Biochemist: The target is a DUF1127 domain-containing protein from an unclassified Shimia.

Target sequence: MAYAANSAPVAAPKASGFSAFIANLAERLRQYRVYRETYNELSALSDRELNDLGLSRSMIRRLAIEASQDA

Starting minibinder: PRPPVLRRAKRLRREVSGPVREAVDEVISAAEAGDRGEIEEAHRRAKRLQRELAADPGTPEEEIASARLVVLMLLVLLYA

Computed backbone of the complex, before any changes:
């Protein structure tokens, strides 16, 4: 039926378009992984250790976002 | 972020030796005058060191924790 033909390859047939889509998805997953790793590492520090580094717990999310976007 | 990291790194330096102390000296140098590229290189070296120490079953947990703290200090210098 025409529906099946229209929906068949969500992976677009143009190699450059599909490759760009996959590369974009992979980059977003990498950024998310950097965010999660950074957030978890900073969150595991005690209040004393955060203060020793000049940080408060309220800064952890922003730092993790910065690391994910810059890395 | 450099002054608190510098003070903490100097404190850690007195508690460690060997390759971890060398990594702490890199944090101190980075905090005092490192450009971003130098800090990024130190961060990569510190992560490699931390992984090597964690993989060695003979490494005391305290030394592994110190290496992880070095990695976090460099992360703070990069993104704070």
């Amino acid at each position: 039926m025409a529906y099946a033909a229209n929906s068949a390859p969500v992976a677009a047939p143009k190699a450059s378009g599909f490759s760009a889509f996959i590369a974009n998805l992979a980059e977003r997953l990498r950024q998310y992984r950097v965010y999660r790793e950074t957030y978890n590492e900073l969150s595991a520090l005690s209040d004393r250790e955060l203060n020793d580094l000049g940080l408060s717990r309220s800064m952890i999310r922003r730092l993790a976002i910065e690391a994910s976007q810059d890395a | 972020p450099r002054p608190p990291v510098l003070r903490r790194a100097k404190r850690l330096r007195r508690e460690v030796s060997g390759p971890v102390r060398e990594a702490v000296d890199e944090v101190i140098s980075a905090a005092e005058a490192g450009d971003r590229g130098e800090i990024e290189e130190a961060h990569r070296r510190a992560k490699r060191l931390q992984r090597e120490l964690a993989a060695d079953p003979g490494t005391p947990e305290e030394e592994i924790a110190s290496a992880r703290l070095v990695v976090l200090m460099l992360l703070v210098l990069l993104y704070a």

Structural biologist: The complexes are computed models, so every structure and binding outcome is predicted rather than measured.

Biochemist: What do the binder replacements R11A, L69F and A80L do?

Structural biologist: Arg11 forms a salt bridge with target Asp52, Leu69 has no steady contact, and Ala80 grazes target Arg62 and Leu63. The modelled interface deteriorates sharply. No reliable pose emerges, possibly because the salt bridge is lost.

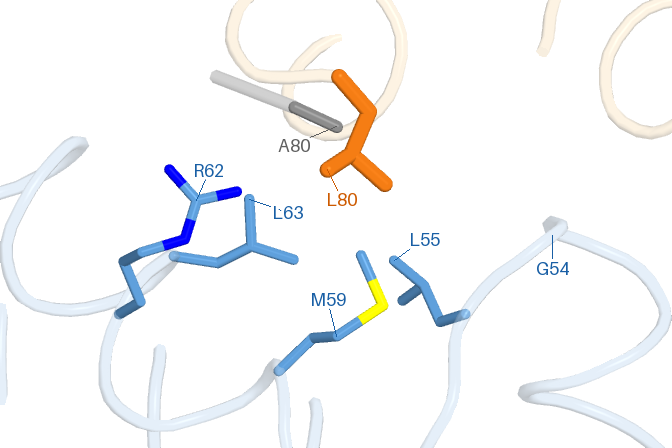
A80L near target Leu55, Met59 and Leu63, with the old side chain gray, the new one orange and target residues blue. Only one of the repeated predictions is pictured each time, with dashes for its possible hydrogen bonds; the discussion ignores those that don't recur across predictions.

Biochemist: And P4V, Y79F and A80P?

Structural biologist: Pro4 rests on target Leu53 and Gly54, Tyr79 on target Glu66, Ala67 and Asp70, and Ala80 skims target Leu63. This mutant is expected to be a much weaker binder. Its placement is uncertain, but losing the tyrosine hydroxyl or constraining the tail with proline could contribute.

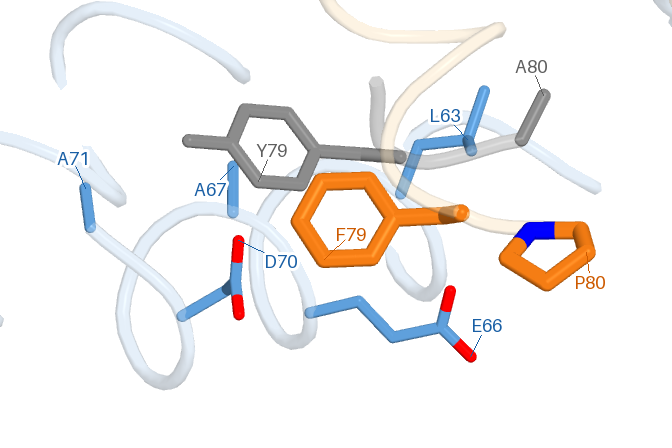
Y79F and A80P beside target Leu63, Glu66, Ala67 and Asp70.

Biochemist: What about P1S, P4Q and L75I?

Structural biologist: Pro1 has no steady partner, Pro4 lies against target Leu53 and Gly54, and Leu75 brushes target Thr38. The modelled interface improves, making this the parent sequence. Gln4 keeps the proline's contacts, Ser1 lightly touches the same pair, and Ile75 also grazes target Ala67. A more flexible N-terminus may fit the target's loop better.

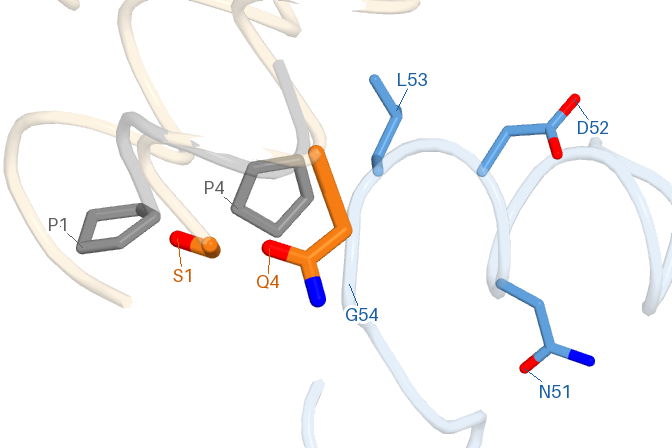
P4Q and P1S beside target Asn51, Asp52, Leu53 and Gly54.

Biochemist: How do S1M, Q4R, Y79A and A80F fare?

Structural biologist: Ser1 and Gln4 meet target Leu53 and Gly54, Tyr79 hydrogen-bonds to target Arg62 and Asp70, and Ala80 leans on target Leu63. The modelled interface deteriorates greatly, leaving no dependable pose. Removing the broad tyrosine ring is one plausible cause.

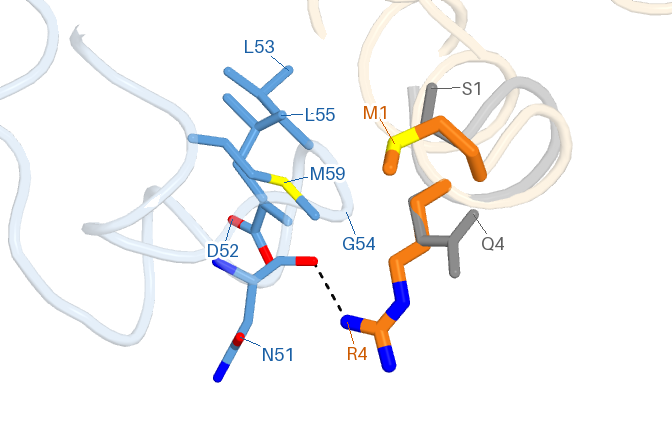
Q4R and S1M near target Asp52, Leu53, Gly54 and Leu55.

Biochemist: What happens with R8L, R11V, K47L and A80I?

Structural biologist: On the target, Leu53 supports binder Arg8, Asp52 pairs with binder Arg11, Ala71 grazes binder Lys47, and Leu63 meets binder Ala80. A far weaker binder is expected. The mutant has no convincing placement, perhaps because it sheds positive charges facing an acidic surface.

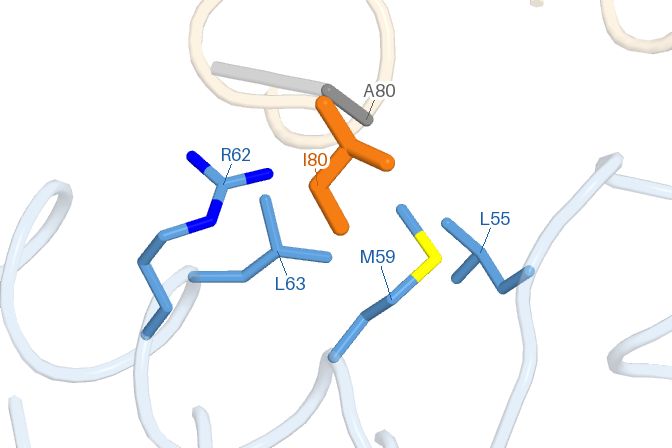
A80I, laid onto the earlier design's pose, near target Leu55, Met59, Arg62 and Leu63.

Biochemist: And S1P, P3E, Q4P and I75L?

Structural biologist: Ser1 and Gln4 adjoin target Leu53 and Gly54, Pro3 has no steady contact, and Ile75 skims target Thr38 and Ala67. The modelled interface deteriorates. Pro4 retains the loop contacts and Leu75 settles against target Leu63 and Ala67, so contacts explain little, though the mutant largely restores the starting design.

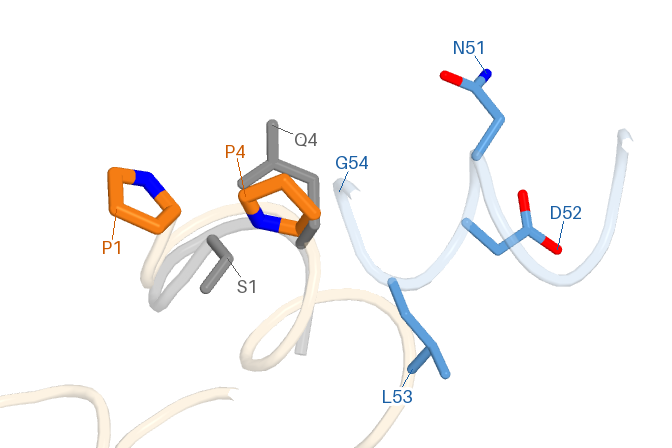
Q4P and S1P beside target Asn51, Asp52, Leu53 and Gly54.

Biochemist: What do V5N and R68E do?

Structural biologist: Val5 grazes target Asp52 and Leu53, while Arg68 forms a salt bridge with target Glu41. This is expected to be a much weaker binder. No pose is trustworthy, but Glu68 would probably repel target Glu41.

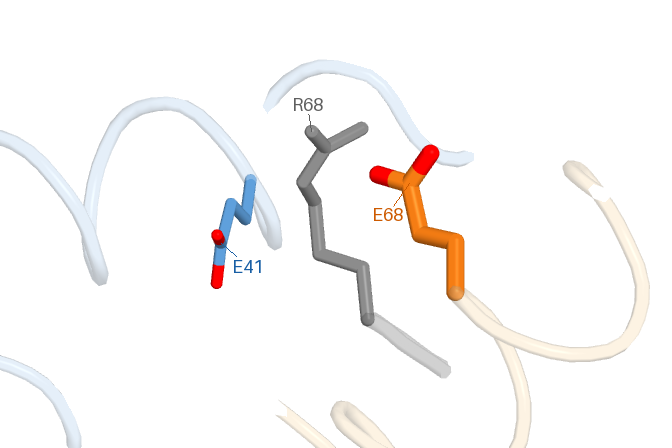
R68E beside target Glu41.

Biochemist: How about R11Y and V76L?

Structural biologist: Arg11 pairs with target Asp52, and Val76 sits against target Leu55. The modelled interface deteriorates severely, with no clear docking arrangement. Tyrosine cannot supply the charge, and leucine may crowd a spot suited to valine.

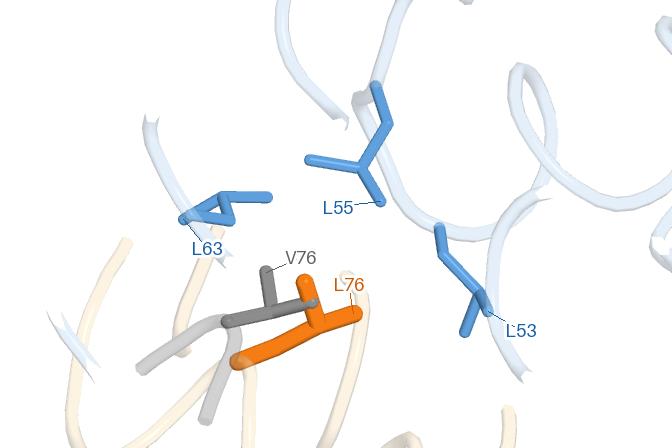
V76L among target Leu53, Leu55 and Leu63.

Biochemist: And E26D, S66A, V70I and A80G?

Structural biologist: Only Ala80 steadily touches the target, at Leu63. The mutant is expected to be a stronger binder and becomes the parent sequence. Gly80 just brushes target Arg62 and Leu63, Ser1 gains a hydrogen bond to the target's Gly54 backbone, and Arg68 loses its salt bridge. A smaller tail may ease the fit, although the other replacements could matter too.

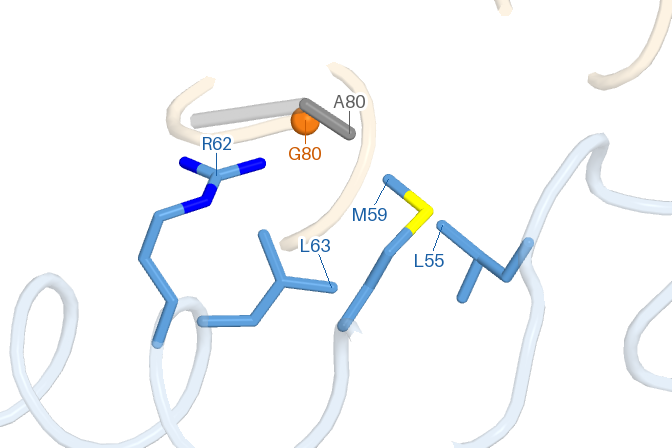
A80G near target Leu55, Met59, Arg62 and Leu63.

Biochemist: What comes of Q4P, Y79H and G80F?

Structural biologist: Gln4 covers target Leu53 and Gly54, Tyr79 spans target Glu66, Ala67 and Asp70, and Gly80 grazes target Leu63. The modelled interface deteriorates markedly. His79 hydrogen-bonds to target Asp70, and Phe80 reaches target Leu55, Met59 and Leu63. However, the hydrogen bonds to target Arg62 and Gly54 disappear, which may outweigh the added packing.

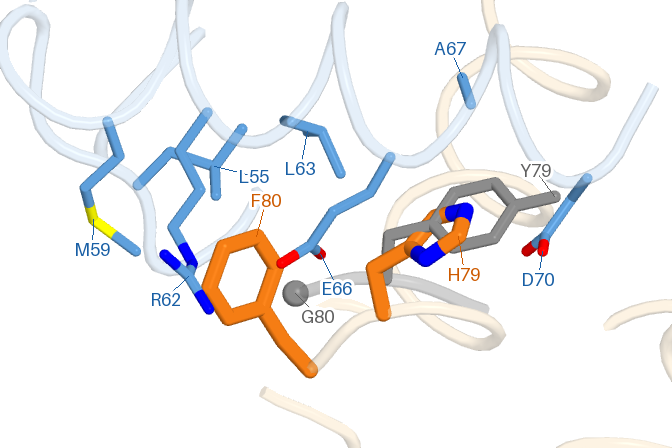
Y79H and G80F near target Leu55, Met59, Leu63 and Asp70.

Biochemist: What about S1A, R11V and I75V?

Structural biologist: Ser1 hydrogen-bonds to the target's Leu53 and Gly54 backbone, Arg11 pairs with target Asp52, and Ile75 meets target Thr38. A much weaker binder is expected. Val75 shifts to target Ala67, Leu72 leaves target Leu45, and neither Ala1 nor Val11 holds a contact, probably for lack of polar groups.

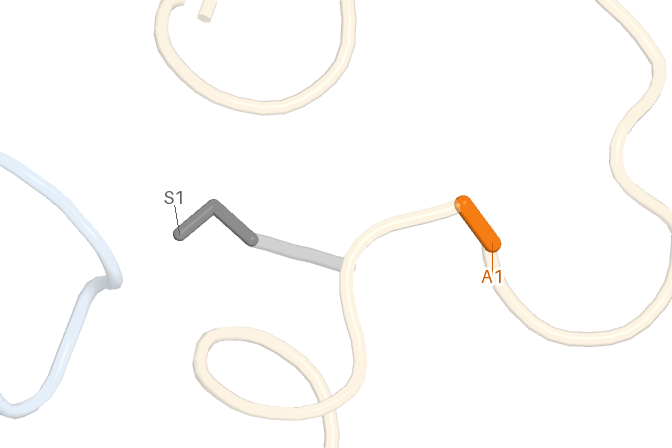
S1A, with the old binder laid onto the new pose and no target residue close enough to draw.

Biochemist: And R36K, Q50E and L72F?

Structural biologist: Arg36 pairs with target Asp70, Gln50 brushes target Glu41, and Leu72 nestles against target Glu41, Leu42 and Leu45. The modelled interface deteriorates heavily. Without a credible pose, I can only suggest that Phe72 is too bulky or that Glu50 repels target Glu41.

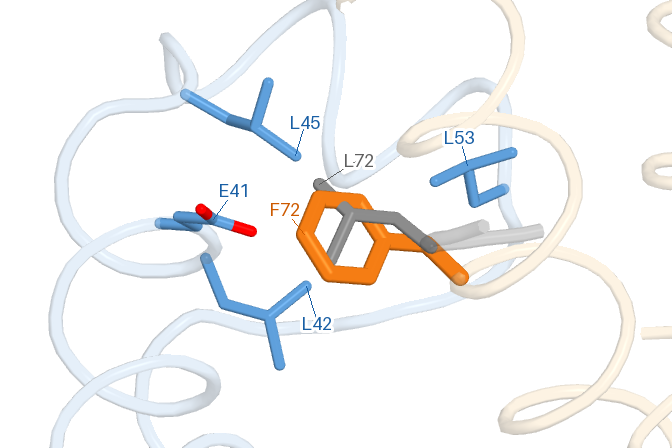
L72F near target Glu41, Leu42, Leu45 and Leu53.

Biochemist: How do S1D, R11W and G80Q turn out?

Structural biologist: Ser1 bonds to the target's loop backbone, Arg11 bridges to target Asp52, and Gly80 skims target Arg62 and Leu63. This mutant is expected to be a far weaker binder. Its position is unresolved, but adding an acid and removing an arginine may suit this acidic region poorly.

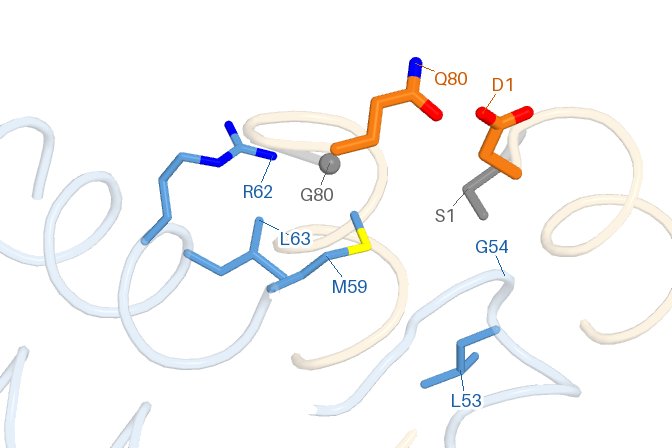
S1D and G80Q with target Leu53, Gly54, Met59, Arg62 and Leu63.

Biochemist: What do R2E and V71G do?

Structural biologist: Neither Arg2 nor Val71 steadily contacts the target. The modelled interface improves, and this becomes the parent sequence. The new residues have no steady partners either, but Lys47 gains a salt bridge with target Glu37 while Ile75 loosens from target Thr38. The effect seems indirect.

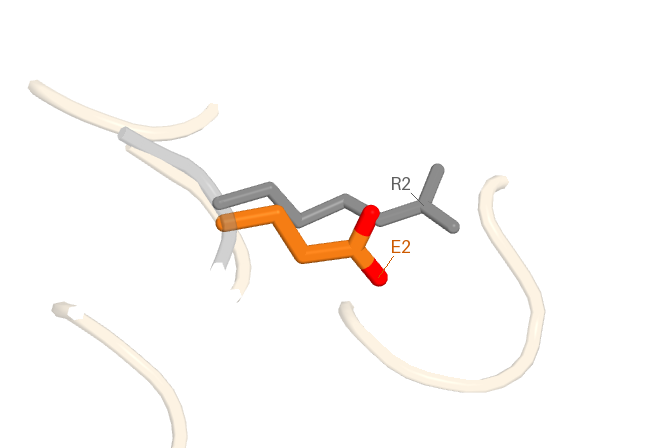
R2E, with no target residue close enough to draw.

Biochemist: And S1P, E32R, I75L and G80A?

Structural biologist: Ser1 hydrogen-bonds to target Leu53 and Gly54, Glu32 has no steady contact, and Ile75 and Gly80 touch the target lightly. A weaker binder is expected. Leu75 presses on target Thr38 and Ala80 makes glancing contacts, but Pro1 merely brushes target Leu53. The lost hydrogen bonds are a likely cost.

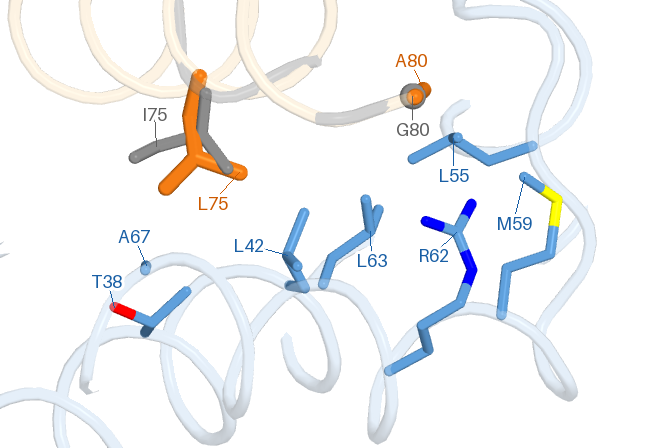
I75L and G80A near target Thr38, Leu55, Leu63 and Ala67.

Biochemist: What about P3E, R14E and E38Q?

Structural biologist: None of the old residues steadily touches the target. The modelled interface is essentially unchanged, so the parent sequence stays. Gln4 gains a hydrogen bond to the target's Asn51 backbone, but the new residues remain uninvolved.

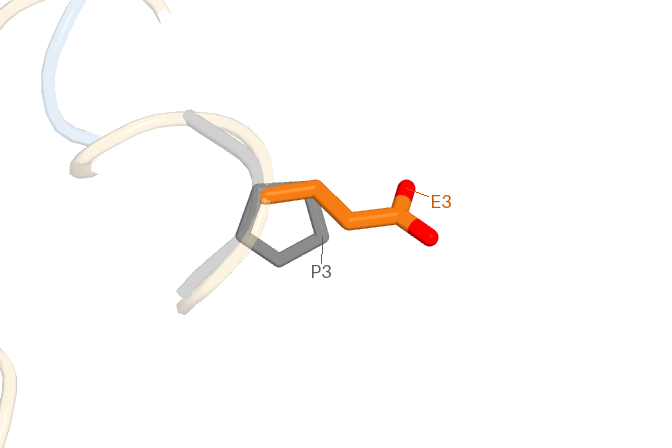
P3E, with no target residue within drawing range.

Biochemist: And R14E, S29A and E38Q?

Structural biologist: Arg14, Ser29 and Glu38 all lack steady target partners. Predicted binding is about the same, and the parent sequence is kept. The replacements also stay out of contact, which probably explains the tolerance.

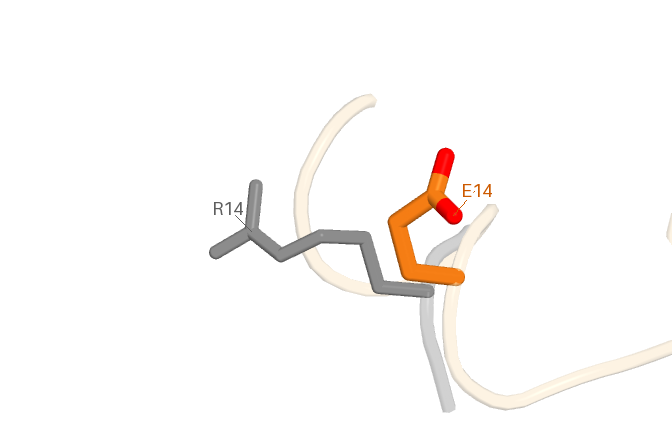
R14E, with no target residue near enough to show.

Biochemist: What happens with R11H, R68E, L69A and M73Q?

Structural biologist: Arg11 pairs with target Asp52, Arg68 lies along target Glu41, and Leu69 and Met73 graze target Leu53. The modelled interface deteriorates sharply. Of the new residues, only Gln73 retains even light contact. Arg8 now bridges to target Asp52 and Gln4 hydrogen-bonds to target Gly54, apparently without compensating.

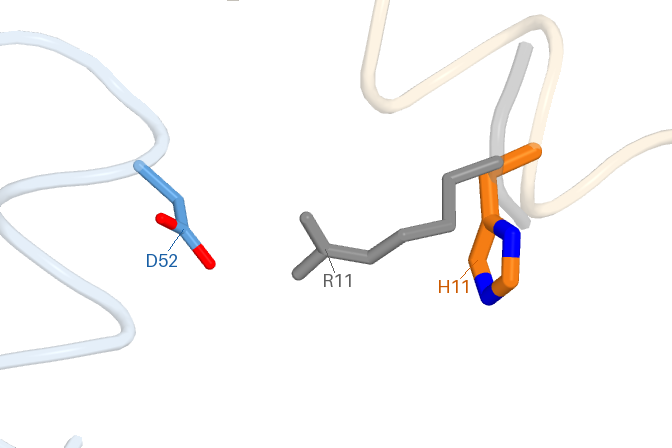
R11H beside target Asp52.

Biochemist: How about Q4L, R11G, K47R and L72F?

Structural biologist: Gln4 rests on target Leu53 and Gly54, Arg11 and Lys47 pair with target Asp52 and Glu37 respectively, and Leu72 meets target Glu41, Leu42 and Leu45. A much weaker binder is expected, and no reliable pose emerges. Losing Arg11 or enlarging position 72 could be responsible.

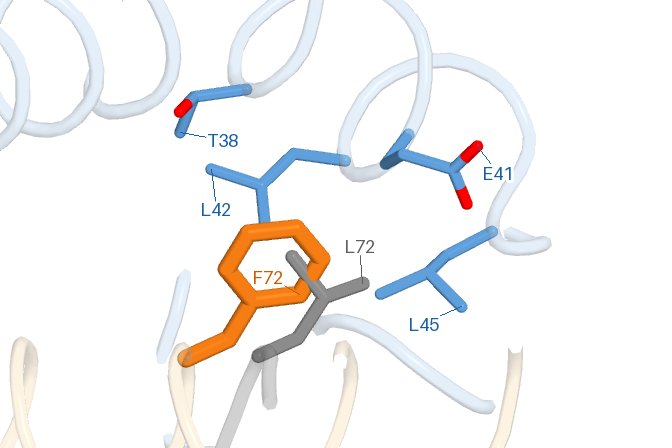
L72F near target Thr38, Glu41, Leu42 and Leu45.

Biochemist: Which design is best overall?

Structural biologist: The one carrying P1S, R2E, P4Q, E26D, S66A, V70I, V71G, L75I and A80G. It is expected to be a far stronger binder than the starting design, and its interface is predicted with confidence.

Final sequence: SEPQVLRRAKRLRREVSGPVREAVDDVISAAEAGDRGEIEEAHRRAKRLQRELAADPGTPEEEIAAARLIGLMLIVLLYG

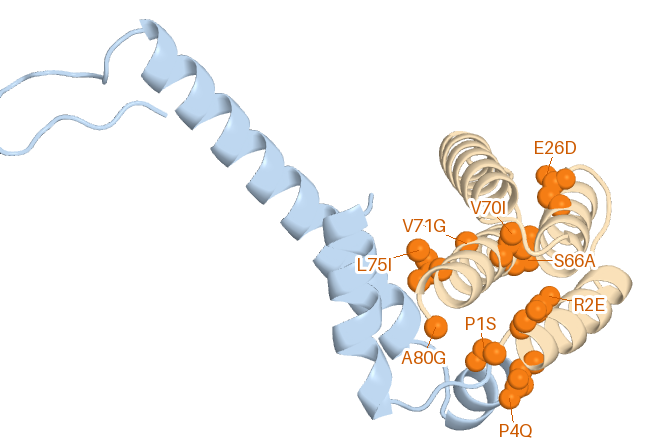
The final complex, with the target pale blue, the binder pale orange and side chains that differ from the start as orange spheres.

Biochemist: So what does this target want from a binder?

Structural biologist: The predictions favor a center of moderately sized aliphatic side chains, with Leu72 against target Leu42 and Leu45, and Val76 against target Leu53 and Leu55. On one side, Tyr79 lays its ring along a target helix and hydrogen-bonds to target Asp70. On the other, a small polar Ser1 bonds to the backbone of the target's Leu53 and Gly54 loop, supported by packing from Gln4 and Arg8.

Around that center, they favor positive charges facing the target's acids: binder Arg11, Arg36, Lys47 and Arg68 meet target Asp52, Asp70, Glu37 and Glu41 respectively. Every mutant lacking Arg11 is predicted to bind far more weakly.

They disfavor proline at binder positions 1 and 4, glutamate at 68, phenylalanine at 72, the loss of Tyr79 and bulk at 80. Since every mutant combines replacements, each of these preferences remains an inference.